A minibinder for a mixed apolar and basic surface of PorQ

The binding site on the type IX secretion system protein PorQ, from Bacteroidota, poses a problem of mixed chemistry. Its strands and a nearby helix expose leucines, isoleucines and aromatic rings, while several lysines lie on or beside the same strands. A binder has to cover apolar surface without stranding these charges away from water or a polar partner.

The target sequence is: MKKVSLYFVLFLSFISIKAQVGGNTNFRFLDIPMTSRAAGVGGTNMSVWGDDINLVHSNPALLNKYMHKQVAGNYCNYVSNMNFGYLAHARNFEKAGIFGASFNFFNYGKFKGYDELGNETRTFKANDYSLNLNYSIHLPEDTSFNLGICVKTILSQYEAYTAFANAFDLGATYHTKKNFVISLVAKNVGKVWKEFTPTSPMELPSNVQLGISKKLSKAPIRLIFVYDNLLKWNMKYVSPIDTAGQSNPFDTNKEPEDSTKFQKFSKRFGSNTDNFFRHMSFGTELSLSKNFMVMLGYNYRRQREFTLPERRGANGLCFGFLVKVKKFQFTYSYNKMAFAGGSSILGLTYKL

The starting minibinder, of 83 residues, is: MIEKFEEKMKEMVKELKKFAEKNPEIDDSHLMFLFFAGFMIVLNEVDDDDDDDDENWLEYFRELLEKLIKFFEEFIEFLKKRR

Modelled complex:
């Protein structure tokens, strides 16, 4: 059993051979946790099996028939007039199986330039969009194994320039009756068909993630462990070629000073553990009742990718809660990822 | 369940140490990943549907974390000596 899962992991890793090392990539909004539930547990819940359509954002293999007729919306009013949102719906067709469709956007707002006299010189704006289609199956011999695909059409706008790409995610999930889940996802594999300019190559943020979760039988706790950037072993620095930041508005040129709490933890266990934590996301879900859940999470590296340069230094802590009322599910999460603040994501799910 | 968890963790850490000694070229970060993956596997193996004496789940979880931290510190010390 576990050796079969290992071979499947190696196979998916092989097809993701062009995962980039040490560089900034474009279309960074594809890496944002667009759901409140995912953000609350450290950025991704790609190894959580359940009936919540919001899980599909992290892993297309999590799409299942119990998500039939669900509609979800998530929204974040981010810093500096930025905002993003995610909409999803799933339908099960008895012969064809379960399908999902989703749409996510990131509005970067308007930016104004000023000369040294304080006069406004120009205004520029940027937006990113993705339209996604999801499909999943279980293996005929064993319903514990799910496979899924997400096909994405991506449009990026910067001023008068546009960029266009297609990408897909491939997921594999093993889930047991004891609530033990292992997932592997290759994300954002594809091709950029049109760049902003002919002379500026753009790359998709391809990534391979491996996740494990376990819901305890004797406690209302689910533990979530995700190893990010599986094919990229050294994440201590940004490539010098990419330090210009000209194609990635999320790039931060310097790491903030380490949190004293995390830095002390790393020093206690040695310097080699710092590289490990840069790959890691830890999360937990505490089901305090059938209709109320609290989420806690930690993601050391995530803070760099969504933080304005002058707001670095957050410790990567995440929390949130989820409340079910009849056919409605409300989710709230807060990420303390910015130096002086954080972001809140609101989620609403309804079963038609 | 805590006692069985401790037994299985001891076995898992022992096998992981043997693996690391046989493969000195393997980076410490990979061995750390294998430690946590092994922890999750052990947790699943010992988390059976046993008796219904679980009304103090917070104390159970606290003990579980204490044992995990103990084995984690042991493994970190092993990695330091391996260098």
């Amino acid at each position: 059993m576990k050796k079969v899962s290992l071979y499947f992991v190696l196979f998916l890793s092989f097809i993701s051979i062009k995962a980039q090392v040490g560089g900034n990539t474009n279309f960074r909004f594809l890496d944002i946790p667009m759901t409140s539930r995912a953000a609350g547990v450290g950025g991704t819940n790609m190894s959580v099996w359940g009936d919540d359509i919001n899980l599909v954002h992290s892993n297309p293999a999590l799409l299942n028939k119990y998500m039939h007729k669900q509609v979800a919306g998530n929204y974040c009013n981010y810093v500096s007039n930025m905002n993003f949102g995610y909409l999803a719906h799933a339908r099960n067709f008895e012969k064809a199986g379960i399908f999902g469709a989703s749409f996510n956007f990131f509005n970067y707002g308007k930016f104004k330039g000023y000369d040294e006299l304080g006069n406004e010189t120009r205004t520029f704006k940027a937006n990113d969009y993705s339209l996604n289609l999801n499909y999943s199956i279980h293996l005929p011999e064993d319903t514990s194994f799910n496979l899924g695909i997400c096909v994405k059409t991506i449009l990026s706008q910067y001023e008068a320039y546009t960029a266009f790409a297609n990408a897909f995610d491939l997921g594999a999930t093993y889930h047991t009756k004891k609530n033990f889940v292992i997932s592997l996802v290759a994300k954002n594999v594809g091709k950029v068909w049109k760049e902003f300019t002919p002379t500026s190559p753009m790359e998709l943020p391809s990534n391979v993630q491996l996740g494990i979760s376990k819901k305890l039988s004797k406690a209302p706790i689910r533990l979530i462990f995700v190893y990010d950037n599986l094919l990229k072993w050294n994440m201590k620095y940004v490539s010098p070629i990419d330090t210009a930041g000209q194609s990635n508005p999320f790039d931060t040129n310097k790491e903030p000073e380490d949190s004293t709490k995390f830095q002390k933890f790393s020093k206690r266990f040695g310097s080699n553990t710092d590289n490990f934590f840069r790959h890691m996301s830890f999360g937990t879900e505490l089901s305090l009742s059938k209709n109320f859940m609290v989420m806690l999470g930690y993601n050391y590296r995530r803070q760099r990718e969504f933080t304005l340069p002058e707001r670095r230094g957050a410790n990567g802590l995440c929390f949130g809660f989820l409340v079910k009322v009849k056919k409605f599910q409300f989710t709230y999460s807060y990420n303390k990822m910015a130096f002086a603040g954080g972001s809140s994501i609101l989620g609403l799910t309804y079963k038609l | 369940m805590i006692e069985k968890f401790e037994e299985k963790m001891k076995e898992m850490v022992k096998e992981l140490k043997k693996f690391a000694e046989k493969n000195p070229e393997i980076d410490d970060s990979h061995l750390m990943f294998l430690f946590f993956a092994g922890f999750m596997i052990v947790l699943n193996e010992v988390d059976d549907d046993d008796d219904d004496d679980d009304e103090n789940w917070l104390e159970y979880f606290r003990e579980l974390l204490e044992k995990l931290i103990k084995f984690f510190e042991e493994f970190i010390e092993f990695l330091k000596k391996r260098r």

All structures and binding effects described here are predicted by computation, and none has been measured in a laboratory. Each design applies its swaps to the current lead, initially the starting sequence.

(1) Applied together, F36S, F39R and D47F are predicted to be severely detrimental to binding. In the current lead, F36 of helix 2 rests against target F225, F276 and F282, and F39 against target L223. Loop residue D47 forms a salt bridge with target K214 and hydrogen bonds with target S217. The variant cannot be placed reliably, so its contacts are unknown. Losing both apolar cover and a charge pair is a plausible cause, but no single swap can be blamed.

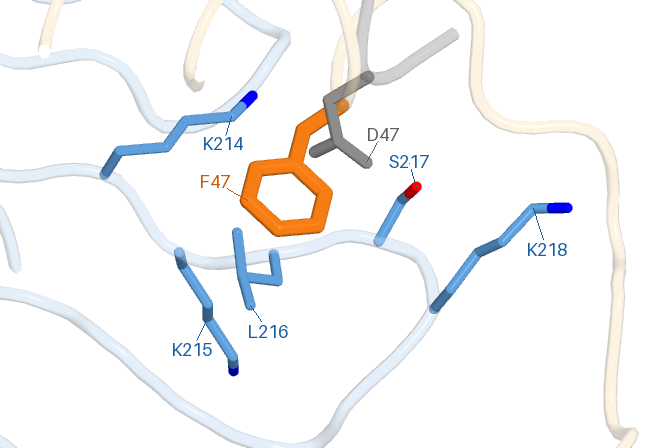
D47F with the variant laid onto the earlier pose, near target K214, L216 and S217; the old side chain is gray, the new one orange and target residues blue. Throughout, dashed lines are the polar contacts of just the one model drawn; the text counts only contacts that most of the models share.

(2) With E7K, F71L and I76L, the binder is expected to bind about as well as before. Positions 7, in helix 1, and 71, in helix 3, make no lasting target contact in either form. At 76, also in helix 3, leucine meets target F269 as its isomer does. Binder M32 gains target T273, while binder M1 loses target K218. The current lead stays.

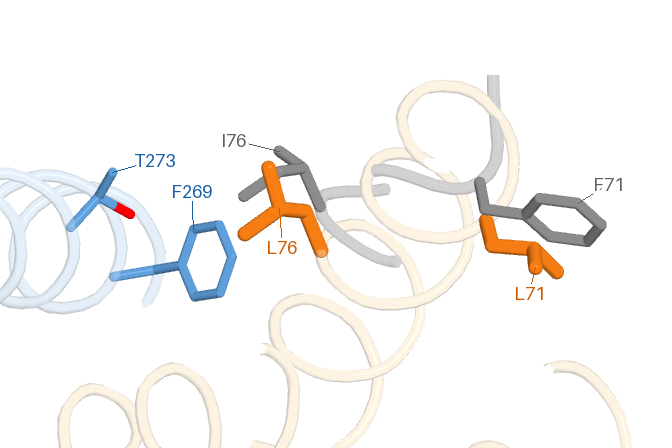
I76L and F71L, with target F269 and T273.

(3) The predicted effect of I41Y and F61T on binding is unfavorable, and both are dropped. Position 41 of helix 2 only grazes target F180 with either side chain. F61 of helix 3 lies against target L216, I221 and L223, whereas the smaller, polar threonine reaches only I221. Poorer cover of this aliphatic patch is the likelier explanation.

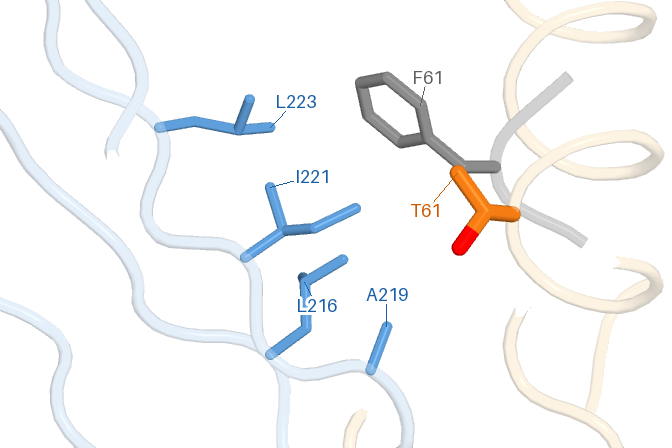
F61T, with target L216, A219, I221 and L223.

(4) H30Q and I76L leave the modelled hold on the target about as it is, and neither is kept. Glutamine gives up the contact that H30 of helix 2 makes with target W233, while L76 retains target F269. The histidine contact therefore appears dispensable.

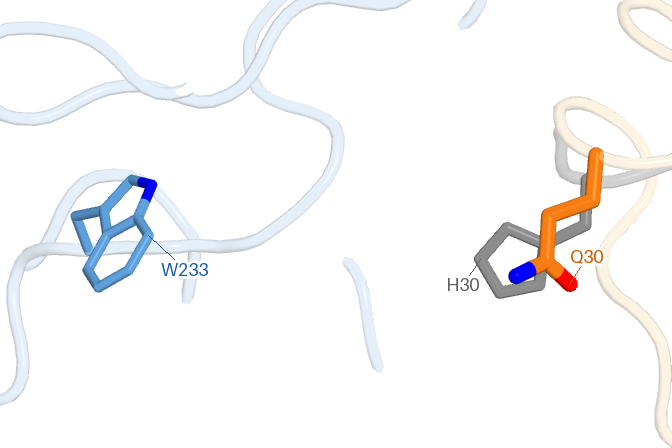
H30Q, with target W233.

(5) Introduced into helix 3, E73L and K80Y are predicted to be neutral for binding. Position 73 has no steady partner before or after. K80 only brushes target R268 and F269; tyrosine settles against F269, but the added aromatic contact brings no evident gain, and the current lead stands.

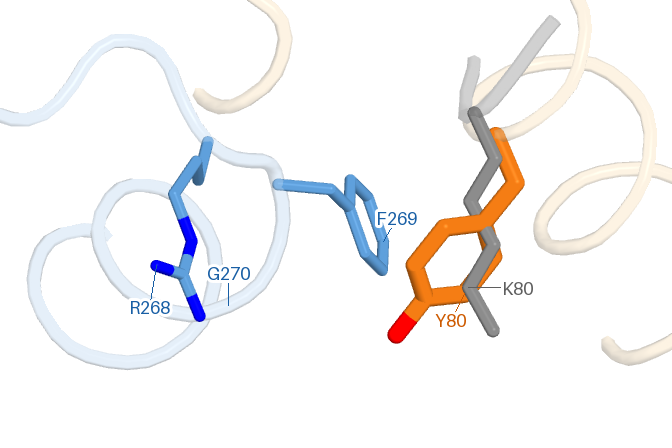
K80Y, with target R268, F269 and G270.

(6) D48S, W57M and E73D make the binder bind far worse in the prediction, and are discarded. No trustworthy pose emerges. In the current lead, loop residue D48 scarcely reaches target S217 and E73 has no steady contact, but W57 of helix 3 covers target A219, P220 and I221. Loss of its broad indole ring is the main suspect, although that swap is not tested alone.

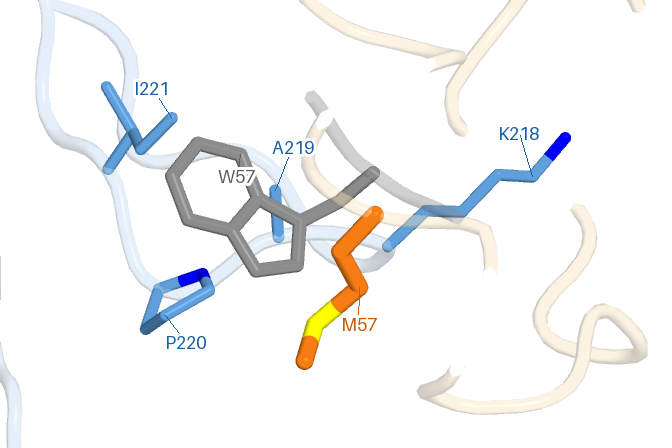
W57M, with target K218, A219, P220 and I221.

(7) For D47F, F61L and R83S, the computed effect on binding is strongly unfavorable, so the current lead remains. Again the binder cannot be positioned with confidence. Phenylalanine cannot replace the carboxylate's bonds to target K214 and S217, and leucine offers less bulk than F61 to the aliphatic patch. Terminal R83 hardly meets target N272 to begin with. Both designs containing D47F fare very badly, which implicates it, though both also alter apolar contacts.

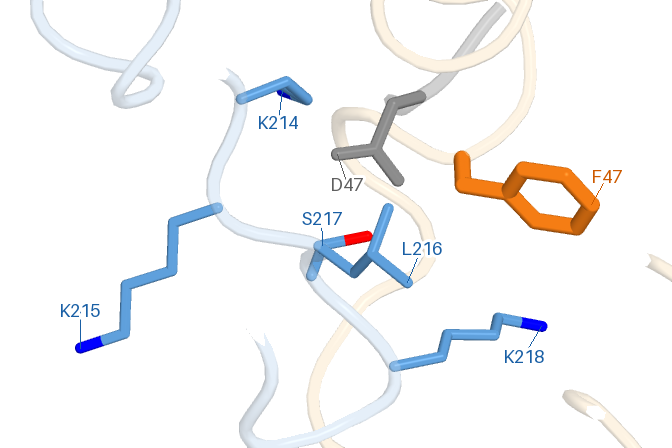
D47F, with the target segment from K214 to K218.

(8) I69K and I76L leave the predicted grip essentially unchanged, and are not retained. Position 69 of helix 3 has no stable contact as either residue. L76 here loses steady contact with target F269 at no apparent cost, suggesting that this contact contributes little.

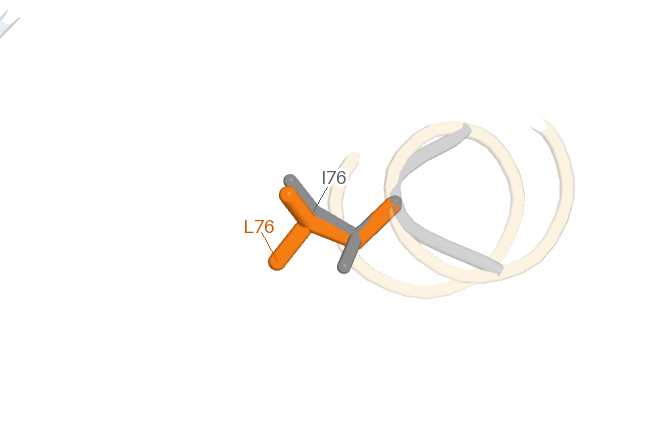
I76L with the old binder laid onto the new pose, and no target residue close enough to draw.

(9) Applied to the current lead, S29D and D53Q are predicted to benefit binding. S29 of helix 2 touches target F276; aspartate keeps that contact and also reaches target W233. In the loop, D53 has no steady partner, whereas glutamine lightly touches target K218. Extra reach at 29 or less repulsion within the binder's acidic loop might help, but these modest changes do not settle the cause. Both swaps are carried forward.

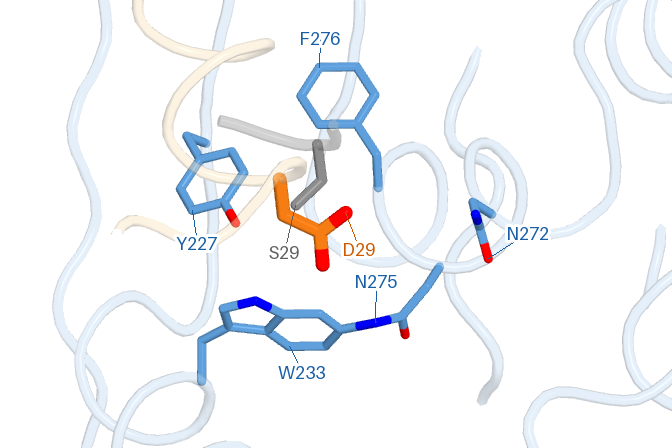
S29D, with target Y227, W233, N272, N275 and F276.

(10) With F36I and I76L, the binder is expected to bind much like the new lead, which stays. F36 contacts target F225 and F276 in that lead, and isoleucine keeps only F225. L76 loses target F269, and binder F72 loses target F265. Meanwhile binder D29 trades target W233 for N275 and a hydrogen bond to the F276 backbone, possibly offsetting these losses.

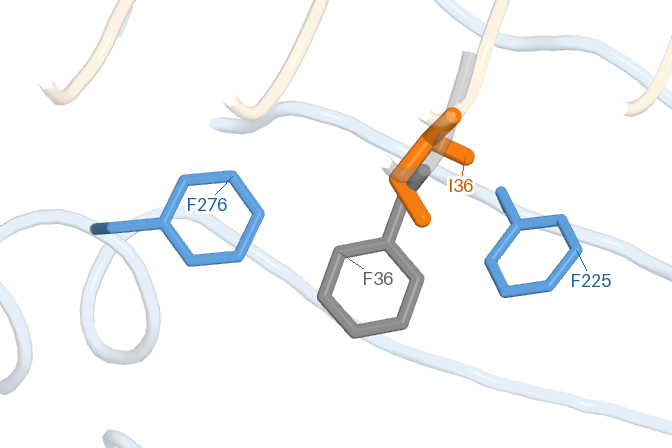
F36I, with target F225 and F276.

(11) The predicted effect of F36L and D50R on binding is negligible, and neither is adopted. Leucine keeps target F225 and F276 and adds F282. In the loop, R50 skims target S217, where D50 has no steady contact. Among other small adjustments, binder D29 changes partners as in design 10. Together these designs suggest that position 36 accepts a sizeable apolar side chain without a ring.

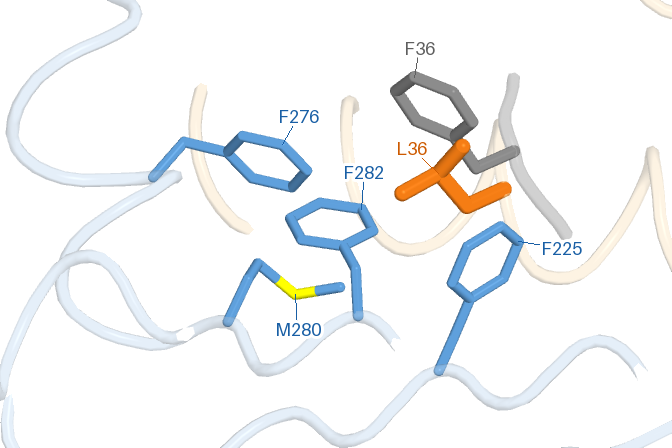
F36L, with target F225, F276, M280 and F282.

(12) D29F, M32W and D49L leave the modelled hold looser than that of the current lead, which is kept. F29 adds target Y227 and N275 to W233 and F276. W32 of helix 2 retains target F276 and hydrogen-bonds to target T273. Loop position 49 exchanges a glancing contact with target S217 for K177 and K178. However, the pose shifts: binder F33 loses target F225 and Y227, and binder M40 loses target L223. The larger rings may draw helix 2 toward the target's helix at the expense of its strands.

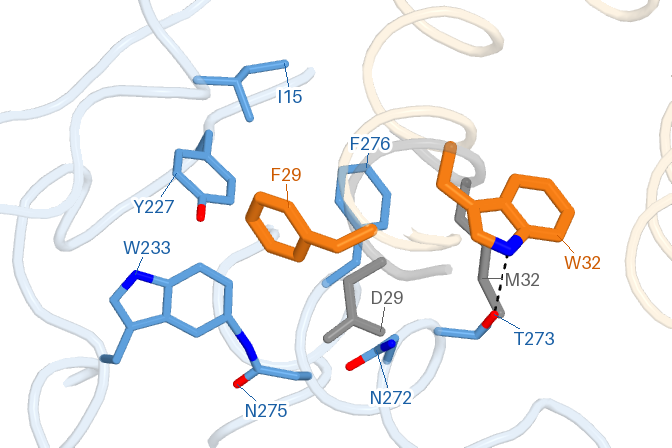
D29F and M32W, with target Y227, W233, T273, N275 and F276.

(13) Made together, F33L, D49P and K80E are predicted to be beneficial for binding. L33 of helix 2 gives up target L210 but keeps F225 and Y227. Proline rests against target K178, replacing the faint contact of D49 with target S217, and may stiffen the loop. E80 meets target F269 more fully than lysine does and removes a positive charge near target R268. Binder D29 again moves from target W233 to N275 and the F276 backbone, and binder D47 loses target L216. Credit cannot be divided among the swaps, and all three are carried forward.

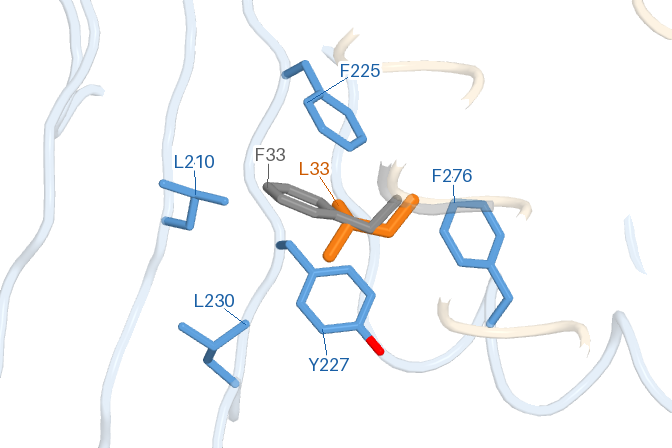
F33L, with target L210, F225, Y227, L230 and F276.

(14) K22E, Y60M and I76M make little difference to predicted binding, and are not kept. Position 22 of helix 1 has no lasting contact either way. Y60 of helix 3 lies against target K218 and A219, which methionine hardly reaches, while M76 adds target T273 to F269. These changes may cancel, or each may matter little.

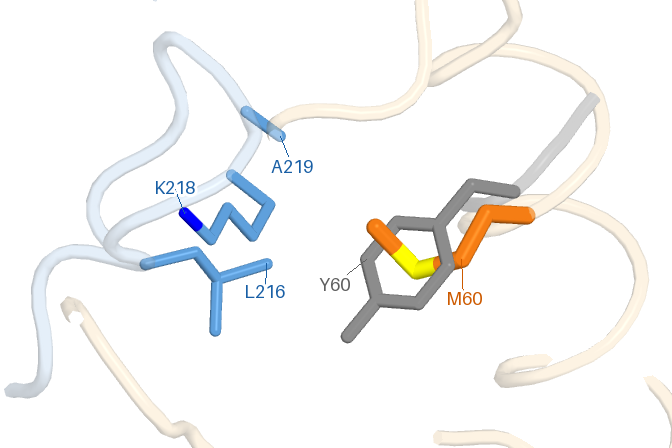
Y60M, with target L216, K218 and A219.

(15) For H30M, M32L and I76L, the computed effect on binding is roughly neutral, and the current lead stands. Each new side chain keeps its predecessor's target partner: W233, F276 and F269, respectively. Binder D29 loses its hydrogen bond to the target F276 backbone, which suggests that this bond is not essential.

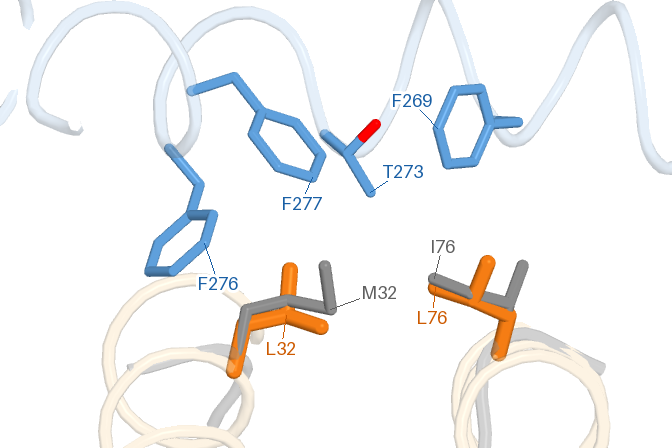
M32L and I76L, with target F269, T273, F276 and F277.

Design 13 is the best overall, carrying S29D, F33L, D49P, D53Q and K80E. It is predicted to bind far better than the start, and its interface is modelled with confidence.

Its sequence is: MIEKFEEKMKEMVKELKKFAEKNPEIDDDHLMLLFFAGFMIVLNEVDDPDDDQDENWLEYFRELLEKLIKFFEEFIEFLEKRR

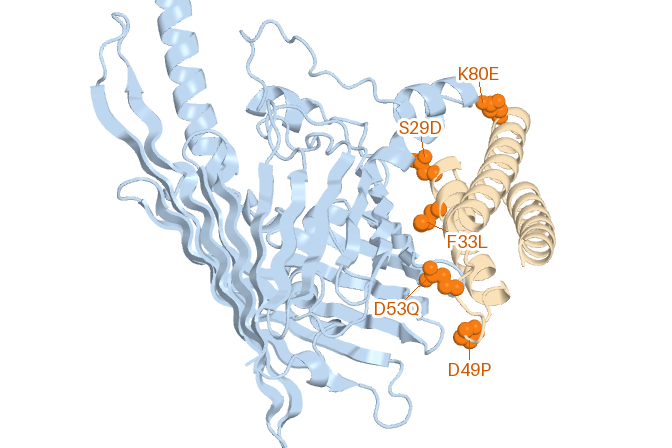
The whole final complex, with the target pale blue, the binder pale orange and side chains that differ from the start as orange spheres.

The predictions favor an apolar face on binder helix 2, with L33, F36 and M40 over the target's strands. Leucine serves at 33, and phenylalanine, leucine or isoleucine at 36. On helix 3 they favor large aromatic residues, W57 and F61, against the target stretch from L216 to L223. The basic edge appears to want polar partners, particularly binder D47 at target K214 and S217. Binder M40, L43 and N44 also contact target K214 but are never varied. Binder D29 with Q53, and L33 with P49 and E80, are favored as groups, while positions 30, 60 and 76 tolerate the replacements tried. The changes to avoid, each inferred from combined swaps, are polar residues at 36, 39 or 61, loss of the ring at 57 or the carboxylate at 47, and bulky rings at both 29 and 32, whose added contacts accompany poorer packing on the strands.